# Side-chain requirements of a nanobody interface with a bacterial nucleotidyl transferase domain

The site on this bacterial polymerase nucleotidyl transferase domain-containing protein posed a mixed chemical problem. Aromatic and aliphatic side chains lay among charged groups and exposed backbone, so a binder had to cover nonpolar surface without stranding polar atoms. The binder was a 124-residue nanobody. All structures, and the effect of each change on binding, were computed rather than measured.

Target sequence: MDKYKIISILRDNISFIKNKYGISKIGIFGSYSKNTQTDNSDIDLIIKFEKPIGLKYFELIDFLEEKLGKNVDVITEKGLEQIRIKSVSDSIRNEITYV

Starting nanobody: QVQLQESGGGLVQAGGSLRLSCATSTHLDDINFAAWFRQAPGKEREFVAVLLWFDGSTDYANSVKNRFTISRDNAKNTVYLQMNSLKPEDTAVYYCAAERHKLFLSSGERGINWGQGTQVTVSS

Co-folded model of the target and the binder:
Amino acid sequence: MDKYKIISILRDNISFIKNKYGISKIGIFGSYSKNTQTDNSDIDLIIKFEKPIGLKYFELIDFLEEKLGKNVDVITEKGLEQIRIKSVSDSIRNEITYV
Amino acid sequence: QVQLQESGGGLVQAGGSLRLSCATSTHLDDINFAAWFRQAPGKEREFVAVLLWFDGSTDYANSVKNRFTISRDNAKNTVYLQMNSLKPEDTAVYYCAAERHKLFLSSGERGINWGQGTQVTVSS
């Protein structure tokens, strides 16, 4: 599993994800975006929601983990702005590759 | 690692109210969600309520909808469960659960953190 494979899987499912879960953007960051991942690395995703998602958030995580075959860590654009450690949030912004 | 401490449980008559508290060891802005679960003797742990930090949305199990309210107080790093119109069927140990933003975890500290639980007993 690498960056290209993740992007391909997300692109294949993007219309379904946008329609069912109400997202406007999805991107990758972290080790997979930088090609520094190990076999134990989680896939880090950033997602922008158009409206509150509720319990469907957990359905989305389950769907993504099923399609990607790995654990998925999600942060939102709003969540990124609320990260208290500024060096962490700046690093993420520089790593994002949107699908 | 987030530590969670529940309080506010006790014995209450049917129709009464209780407010459970869950004090967290971390700033609430550092968590993805907080939730309440409960477990009655001989039963599986079941979902009660969730609060998602990133959009502020809440959701509830059908059995508690319109009777229970999950809320937060960021200044106190505390999540609450207001329980109204209590029924004997609500008798259980109530657990607070939270997941910290994984950007703040080492690789071995993943997953949902749980409190020790607080007993709620509703007498008829």

Numbering ran sequentially along each chain, without an antibody scheme. Each round changed binder residues in the best design so far and was compared with that design; changes were kept only where stated.

## 1. D59Q+L103H

D59 in CDR2 touched target L55 and hydrogen-bonded to its backbone, while L103 in CDR3 lay against target F29 and I92. Predicted engagement was impaired. No reliable pose emerged, leaving the cause unresolved.

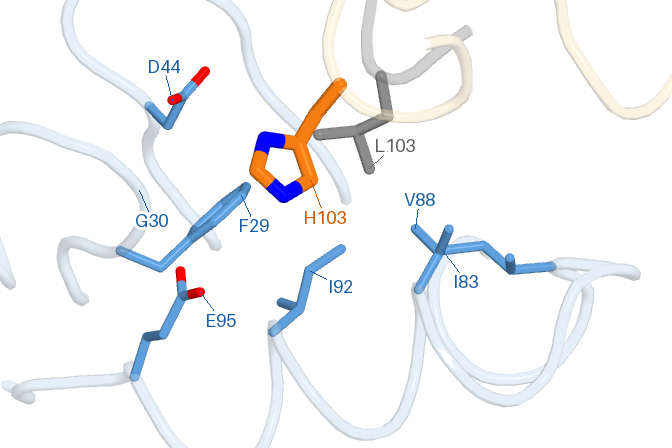
L103H, with the old side chain gray, the new one orange, and target residues including F29 and I92 blue. Only one of the repeated predictions is pictured each time, with dashes for its possible hydrogen bonds; only those that persist from model to model count as bonds in the text.

## 2. F54W

F54 in CDR2 contacted target F49, I53, Y57 and T76. Introducing tryptophan left modelled binding essentially unchanged. W54 retained only target Y57 and T76, its larger ring perhaps offsetting the lost contacts.

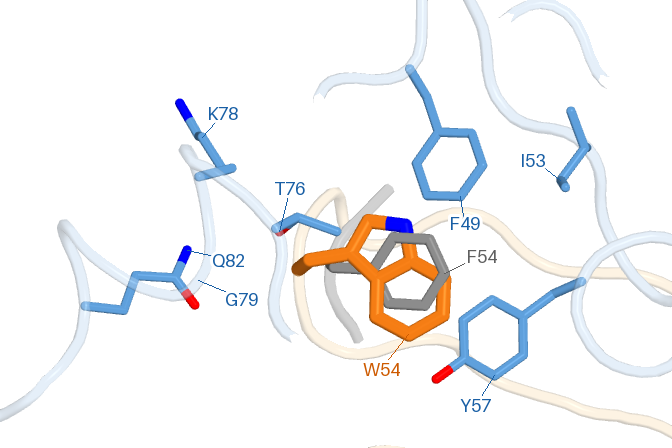
F54W with target F49, I53, Y57 and T76.

## 3. L52F+F104Y

L52 in CDR2 covered target G54, Y57 and F58, and F104 in CDR3 met target I85. The complex was expected to form about as readily. F52 lost target F58, Y104 only grazed target I83 and R84, and binder V50 left target L55. New contacts elsewhere, including a salt bridge from binder K102 to target D44, may have compensated.

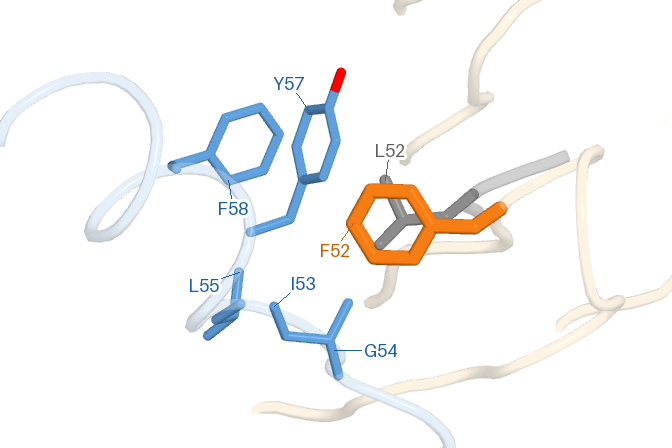
L52F with target G54, Y57 and F58.

## 4. F33L+F104M

F33 in CDR1 rested on target F58, and F104 on target I85. The pair was harmful to predicted binding. The complex could not be modelled confidently; losing either aromatic ring might have been responsible.

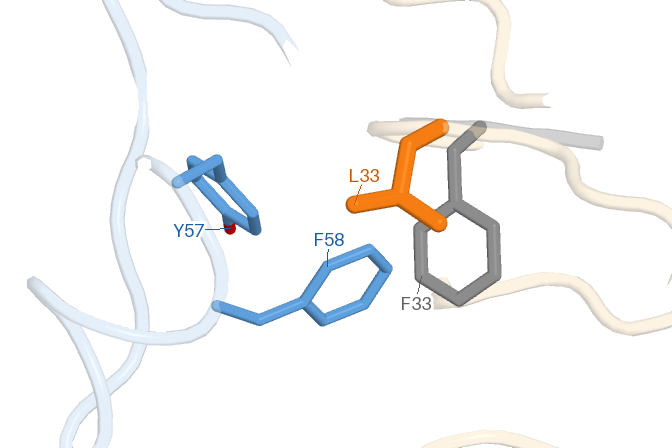
F33L with target Y57 and F58.

## 5. F104Y

F104, which lay against target I85, was now changed alone. In the models, the variant bound about as favorably as the best design so far. Y104 kept that contact and hydrogen-bonded to the backbone of target R84, possibly just repaying the cost of desolvating its hydroxyl.

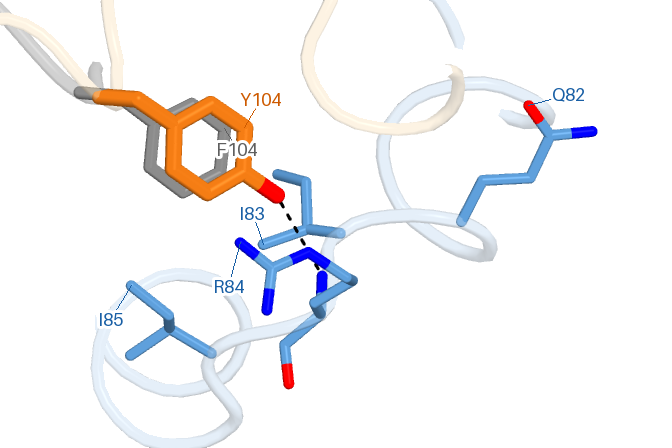
F104Y with target R84 and I85.

## 6. S57D+L103I+F104Y

S57 in CDR2 touched target P52 and hydrogen-bonded to the backbone of target G54. L103 met target F29 and I92, and F104 met target I85. Predicted affinity was higher, and all three changes were kept. D57 added a hydrogen bond to the backbone of target I53, I103 moved to target I83, and Y104 stayed on target I85. A carboxylate suits exposed backbone amides, although its contribution was not isolated.

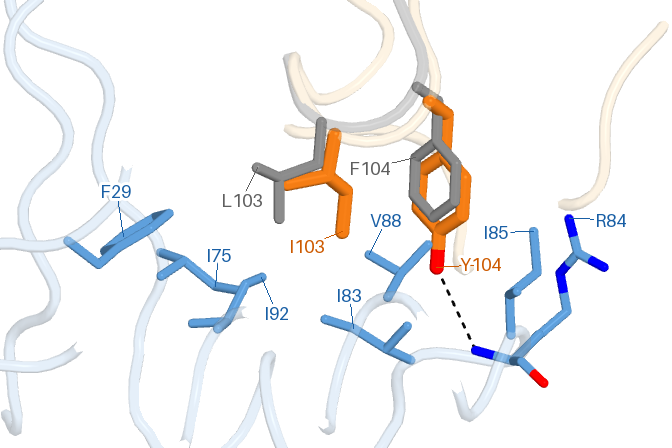
L103I+F104Y with target F29, I83, I85 and I92.

## 7. N32K+F54W

N32 in CDR1 only brushed target Y57 and V74, while F54 by now sat against target G79. Modelled engagement was enhanced, and both changes were carried forward. K32 formed a salt bridge with target D73, and W54 spread across target K78, G79 and Q82. Charge pairing, broader packing or both could have helped.

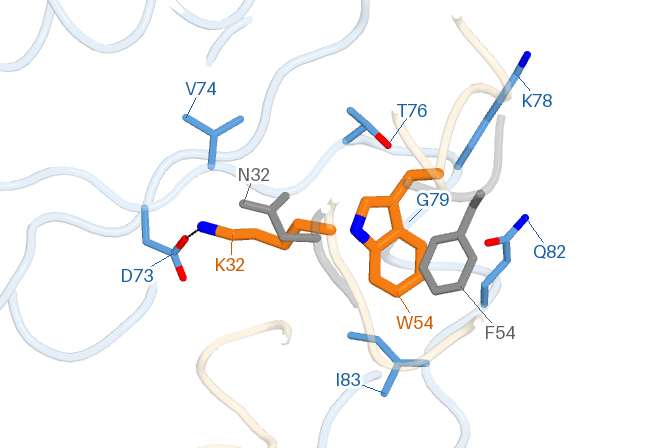
N32K+F54W with target D73, K78, G79 and Q82.

## 8. V50G

V50 in CDR2 contacted target L55 and F58. With glycine introduced, predicted binding was greatly weakened. G50 made no stable contact, binder L52 lost target F58, and binder D59 lost its packing against target L55. Removing the side chain probably hollowed out this hydrophobic cluster.

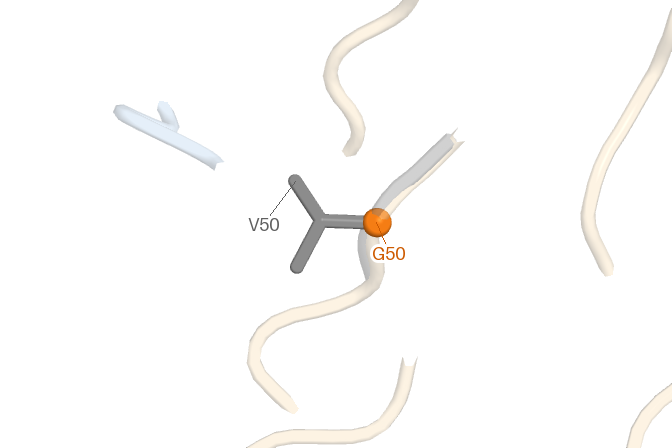
V50G, with the old binder laid onto the new pose and no target residue near enough to draw.

## 9. L52F

L52 lay against target Y57 and F58. The complex was predicted to form more readily, and the change was kept. F52 also reached target G54, and binder K32 hydrogen-bonded to the backbone of target V74. Binder W54 traded packing on target G79 and Q82 for target Y57, while its own backbone bonded to target Q82. Binder V50 loosened from target L55. The new ring plausibly suited its aromatic neighbors, though round 3 suggested that any benefit depended on the surrounding sequence.

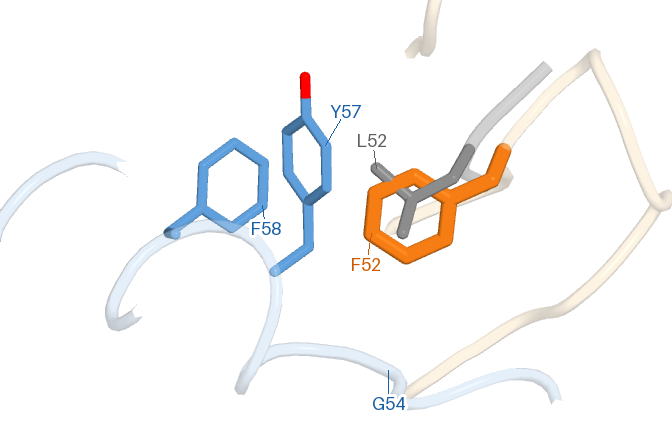
L52F beside target G54, Y57 and F58.

## 10. W53I

W53 in CDR2 made only glancing contact with target Q82. The change was beneficial for computed binding and was retained. The isoleucine was equally marginal, so the contacts did not explain the gain.

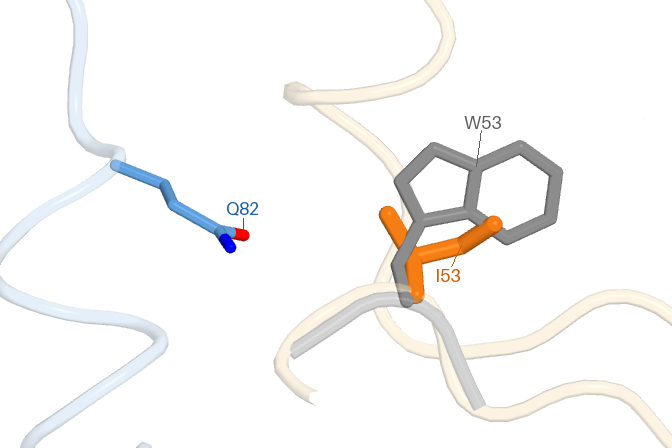
W53I with target Q82.

## 11. D29E+V50T+Y104A

All three residues made light contacts: D29 in CDR1 with target Q82, V50 with target L55 and F58, and Y104 with target I83, R84 and I85. The variant bound far less favorably in the models. E29 reached target R84, but T50 and A104 held no steady contact, and binder W54 slipped off target Y57, T76 and K78. Added polarity at position 50 or the missing ring at 104 may have unsettled the interface.

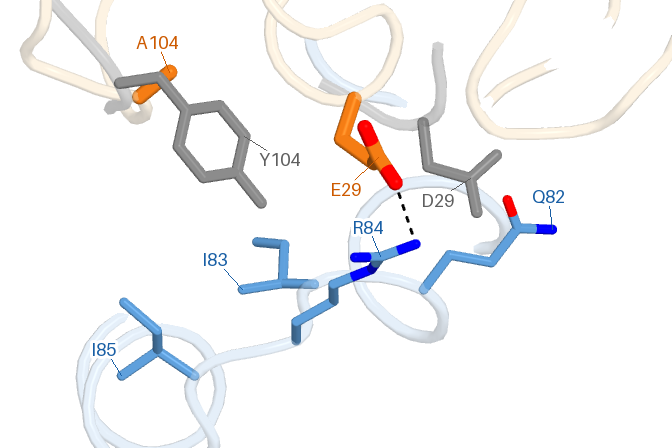
D29E+Y104A with target Q82, I83, R84 and I85.

## 12. D29T+F33Y

D29 skimmed target Q82, and F33 rested on target F58. Computed affinity was higher, and both changes were kept. T29 only grazed target Q82 and R84, while Y33 preserved the aromatic contact, leaving no clear structural explanation.

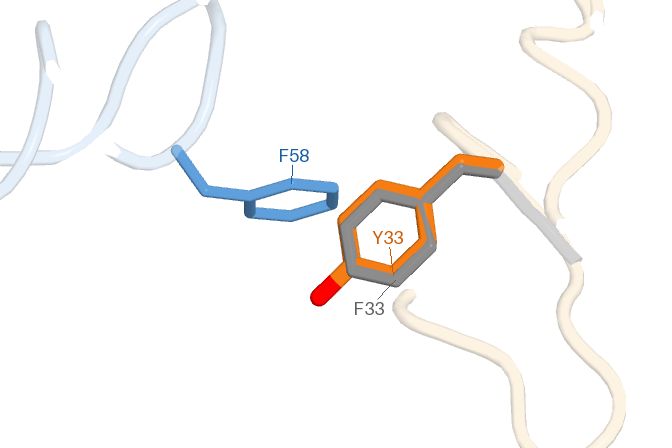
F33Y with target F58.

## 13. T29I+H101Y+Y104N

T29 brushed target Q82 and R84, H101 in CDR3 touched target I75, and Y104 hydrogen-bonded to the backbone of target R84. Engagement was predicted to be impaired. I29 settled against target R84 and Y101 kept target I75, but N104 disengaged and binder K102 lost its salt bridge to target D44. Asparagine was perhaps too short to replace tyrosine.

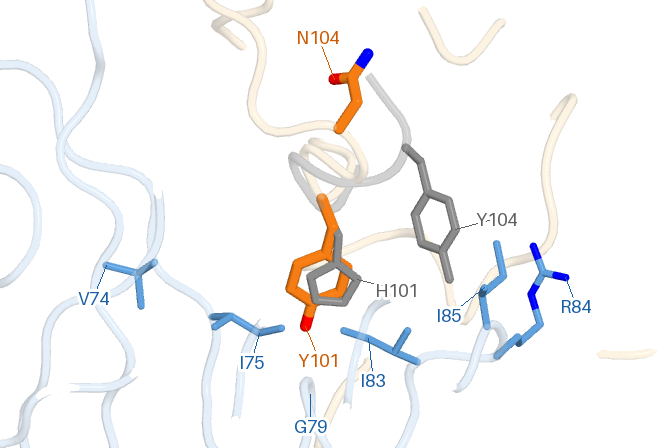
H101Y+Y104N with target I75 and R84.

## 14. W54L

W54 covered target Y57, T76 and K78, and its backbone hydrogen-bonded to target Q82. Introducing leucine greatly weakened modelled binding. L54 lay against target G79 and Q82 instead, and binder K32, V50 and H101 each lost an interaction. Leucine was probably too small to span the same surface.

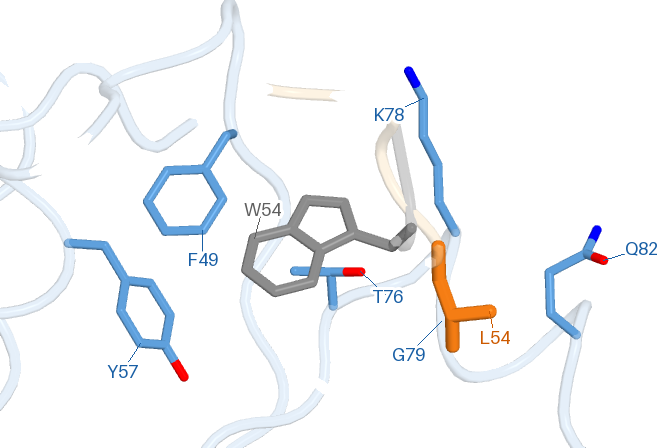
W54L with target Y57, T76, K78, G79 and Q82.

## 15. K32R+D59Q+Y104Q

K32 paired with target D73, and D59 touched target G54 and L55. K32, D59 and Y104 also hydrogen-bonded to the target backbone at V74, L55 and R84, respectively. The complex was expected to form far less readily. R32 kept the salt bridge, but those backbone bonds all disappeared, and binder W54 left target Y57 and T76. Hydrogen-bond geometry seemed to matter, though no single change could be blamed.

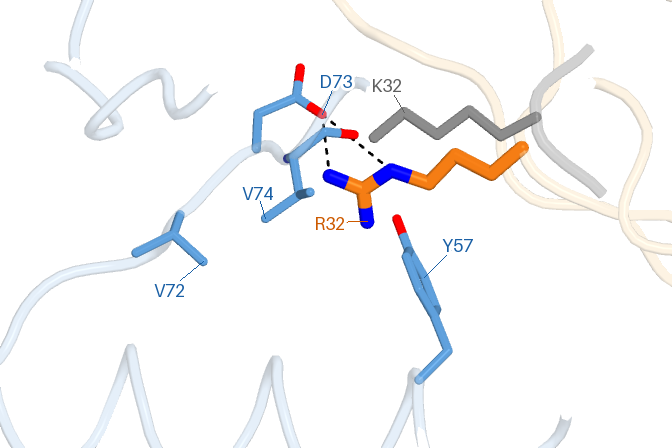
K32R with target D73 and V74.

## 16. S107D

S107 in CDR3 had no persistent contact with the target. The change was inconsequential for predicted binding. D107 had none either, and presumably remained in solvent.

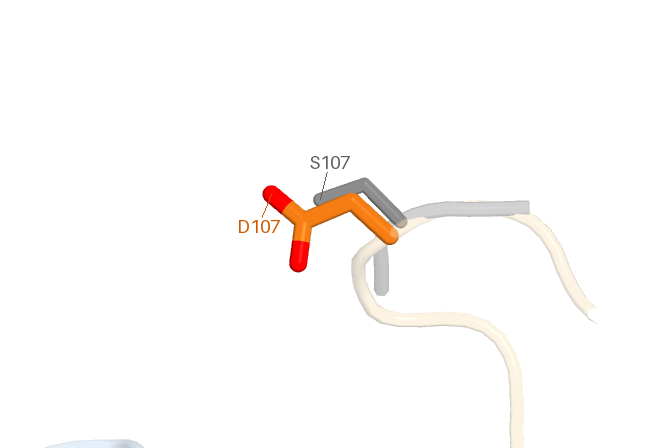
S107D, with no target residue near enough to draw.

## 17. W54F

W54, still spanning target Y57, T76 and K78, was returned to phenylalanine. The variant bound far less favorably in the models. F54 touched target K78 and G79 and kept its backbone bond to target Q82, but lost target Y57 and T76. Given round 2, the larger ring apparently became valuable only as the surrounding interface changed.

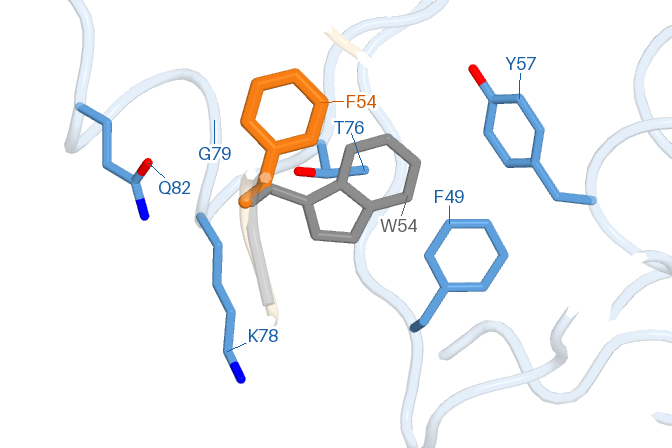
W54F with target Y57, T76, K78, G79 and Q82.

## 18. D30E+D59E

D30 in CDR1 formed a salt bridge with target R84, while D59 touched target G54 and L55 and bonded to the latter's backbone. Predicted affinity was far lower. E30 kept the bridge and E59 the packing, but the backbone bond was lost, as were interactions of binder V50, K102 and Y104. The extra methylene at 59 may have misplaced the carboxylate, although D30E could have contributed.

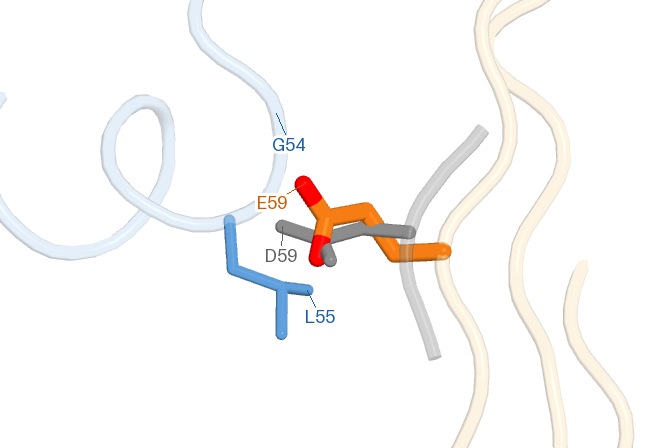
D59E with target G54 and L55.

## The final design and what the predictions favored

The best design came from round 12 and carried D29T+N32K+F33Y+L52F+W53I+F54W+S57D+L103I+F104Y. It was predicted to bind far better than the starting nanobody, with a confidently modelled interface.

Final nanobody: QVQLQESGGGLVQAGGSLRLSCATSTHLTDIKYAAWFRQAPGKEREFVAVLFIWDGDTDYANSVKNRFTISRDNAKNTVYLQMNSLKPEDTAVYYCAAERHKIYLSSGERGINWGQGTQVTVSS

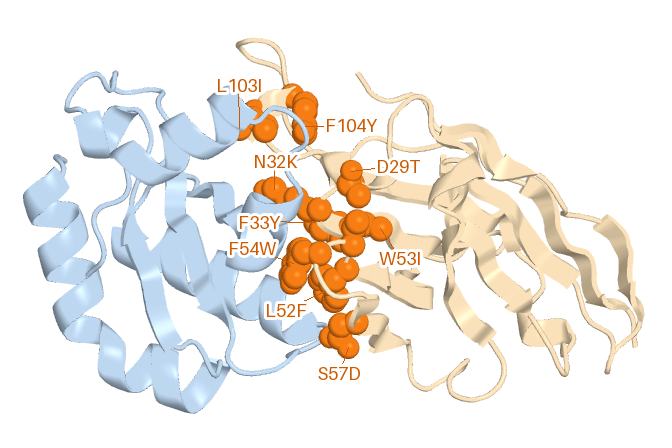
The final complex, with the target pale blue, the binder pale orange, and side chains differing from the start as orange spheres.

The predictions favored a hydrophobic core of binder Y33, F47, V50 and F52 over target L55, Y57 and F58, with binder W54 spanning target Y57, T76 and K78. Single changes supported valine over glycine at 50 and, in the later designs, phenylalanine at 52 and tryptophan at 54. Isoleucine at binder position 53 also helped, for unclear reasons.

Around this core, the favored designs placed binder D57 and D59 against target backbone and paired binder D30, K32, K102 and R110 with target R84, D73, D44 and D42, respectively. Binder I103 covered target I83 and V88, and binder Y104 reached the backbone of target R84. These preferences rested on grouped changes or contacts alone and were less certain.

The models argued most clearly against shrinking binder positions 50 and 54, and more tentatively against longer side chains at 59 or nonaromatic ones at 104.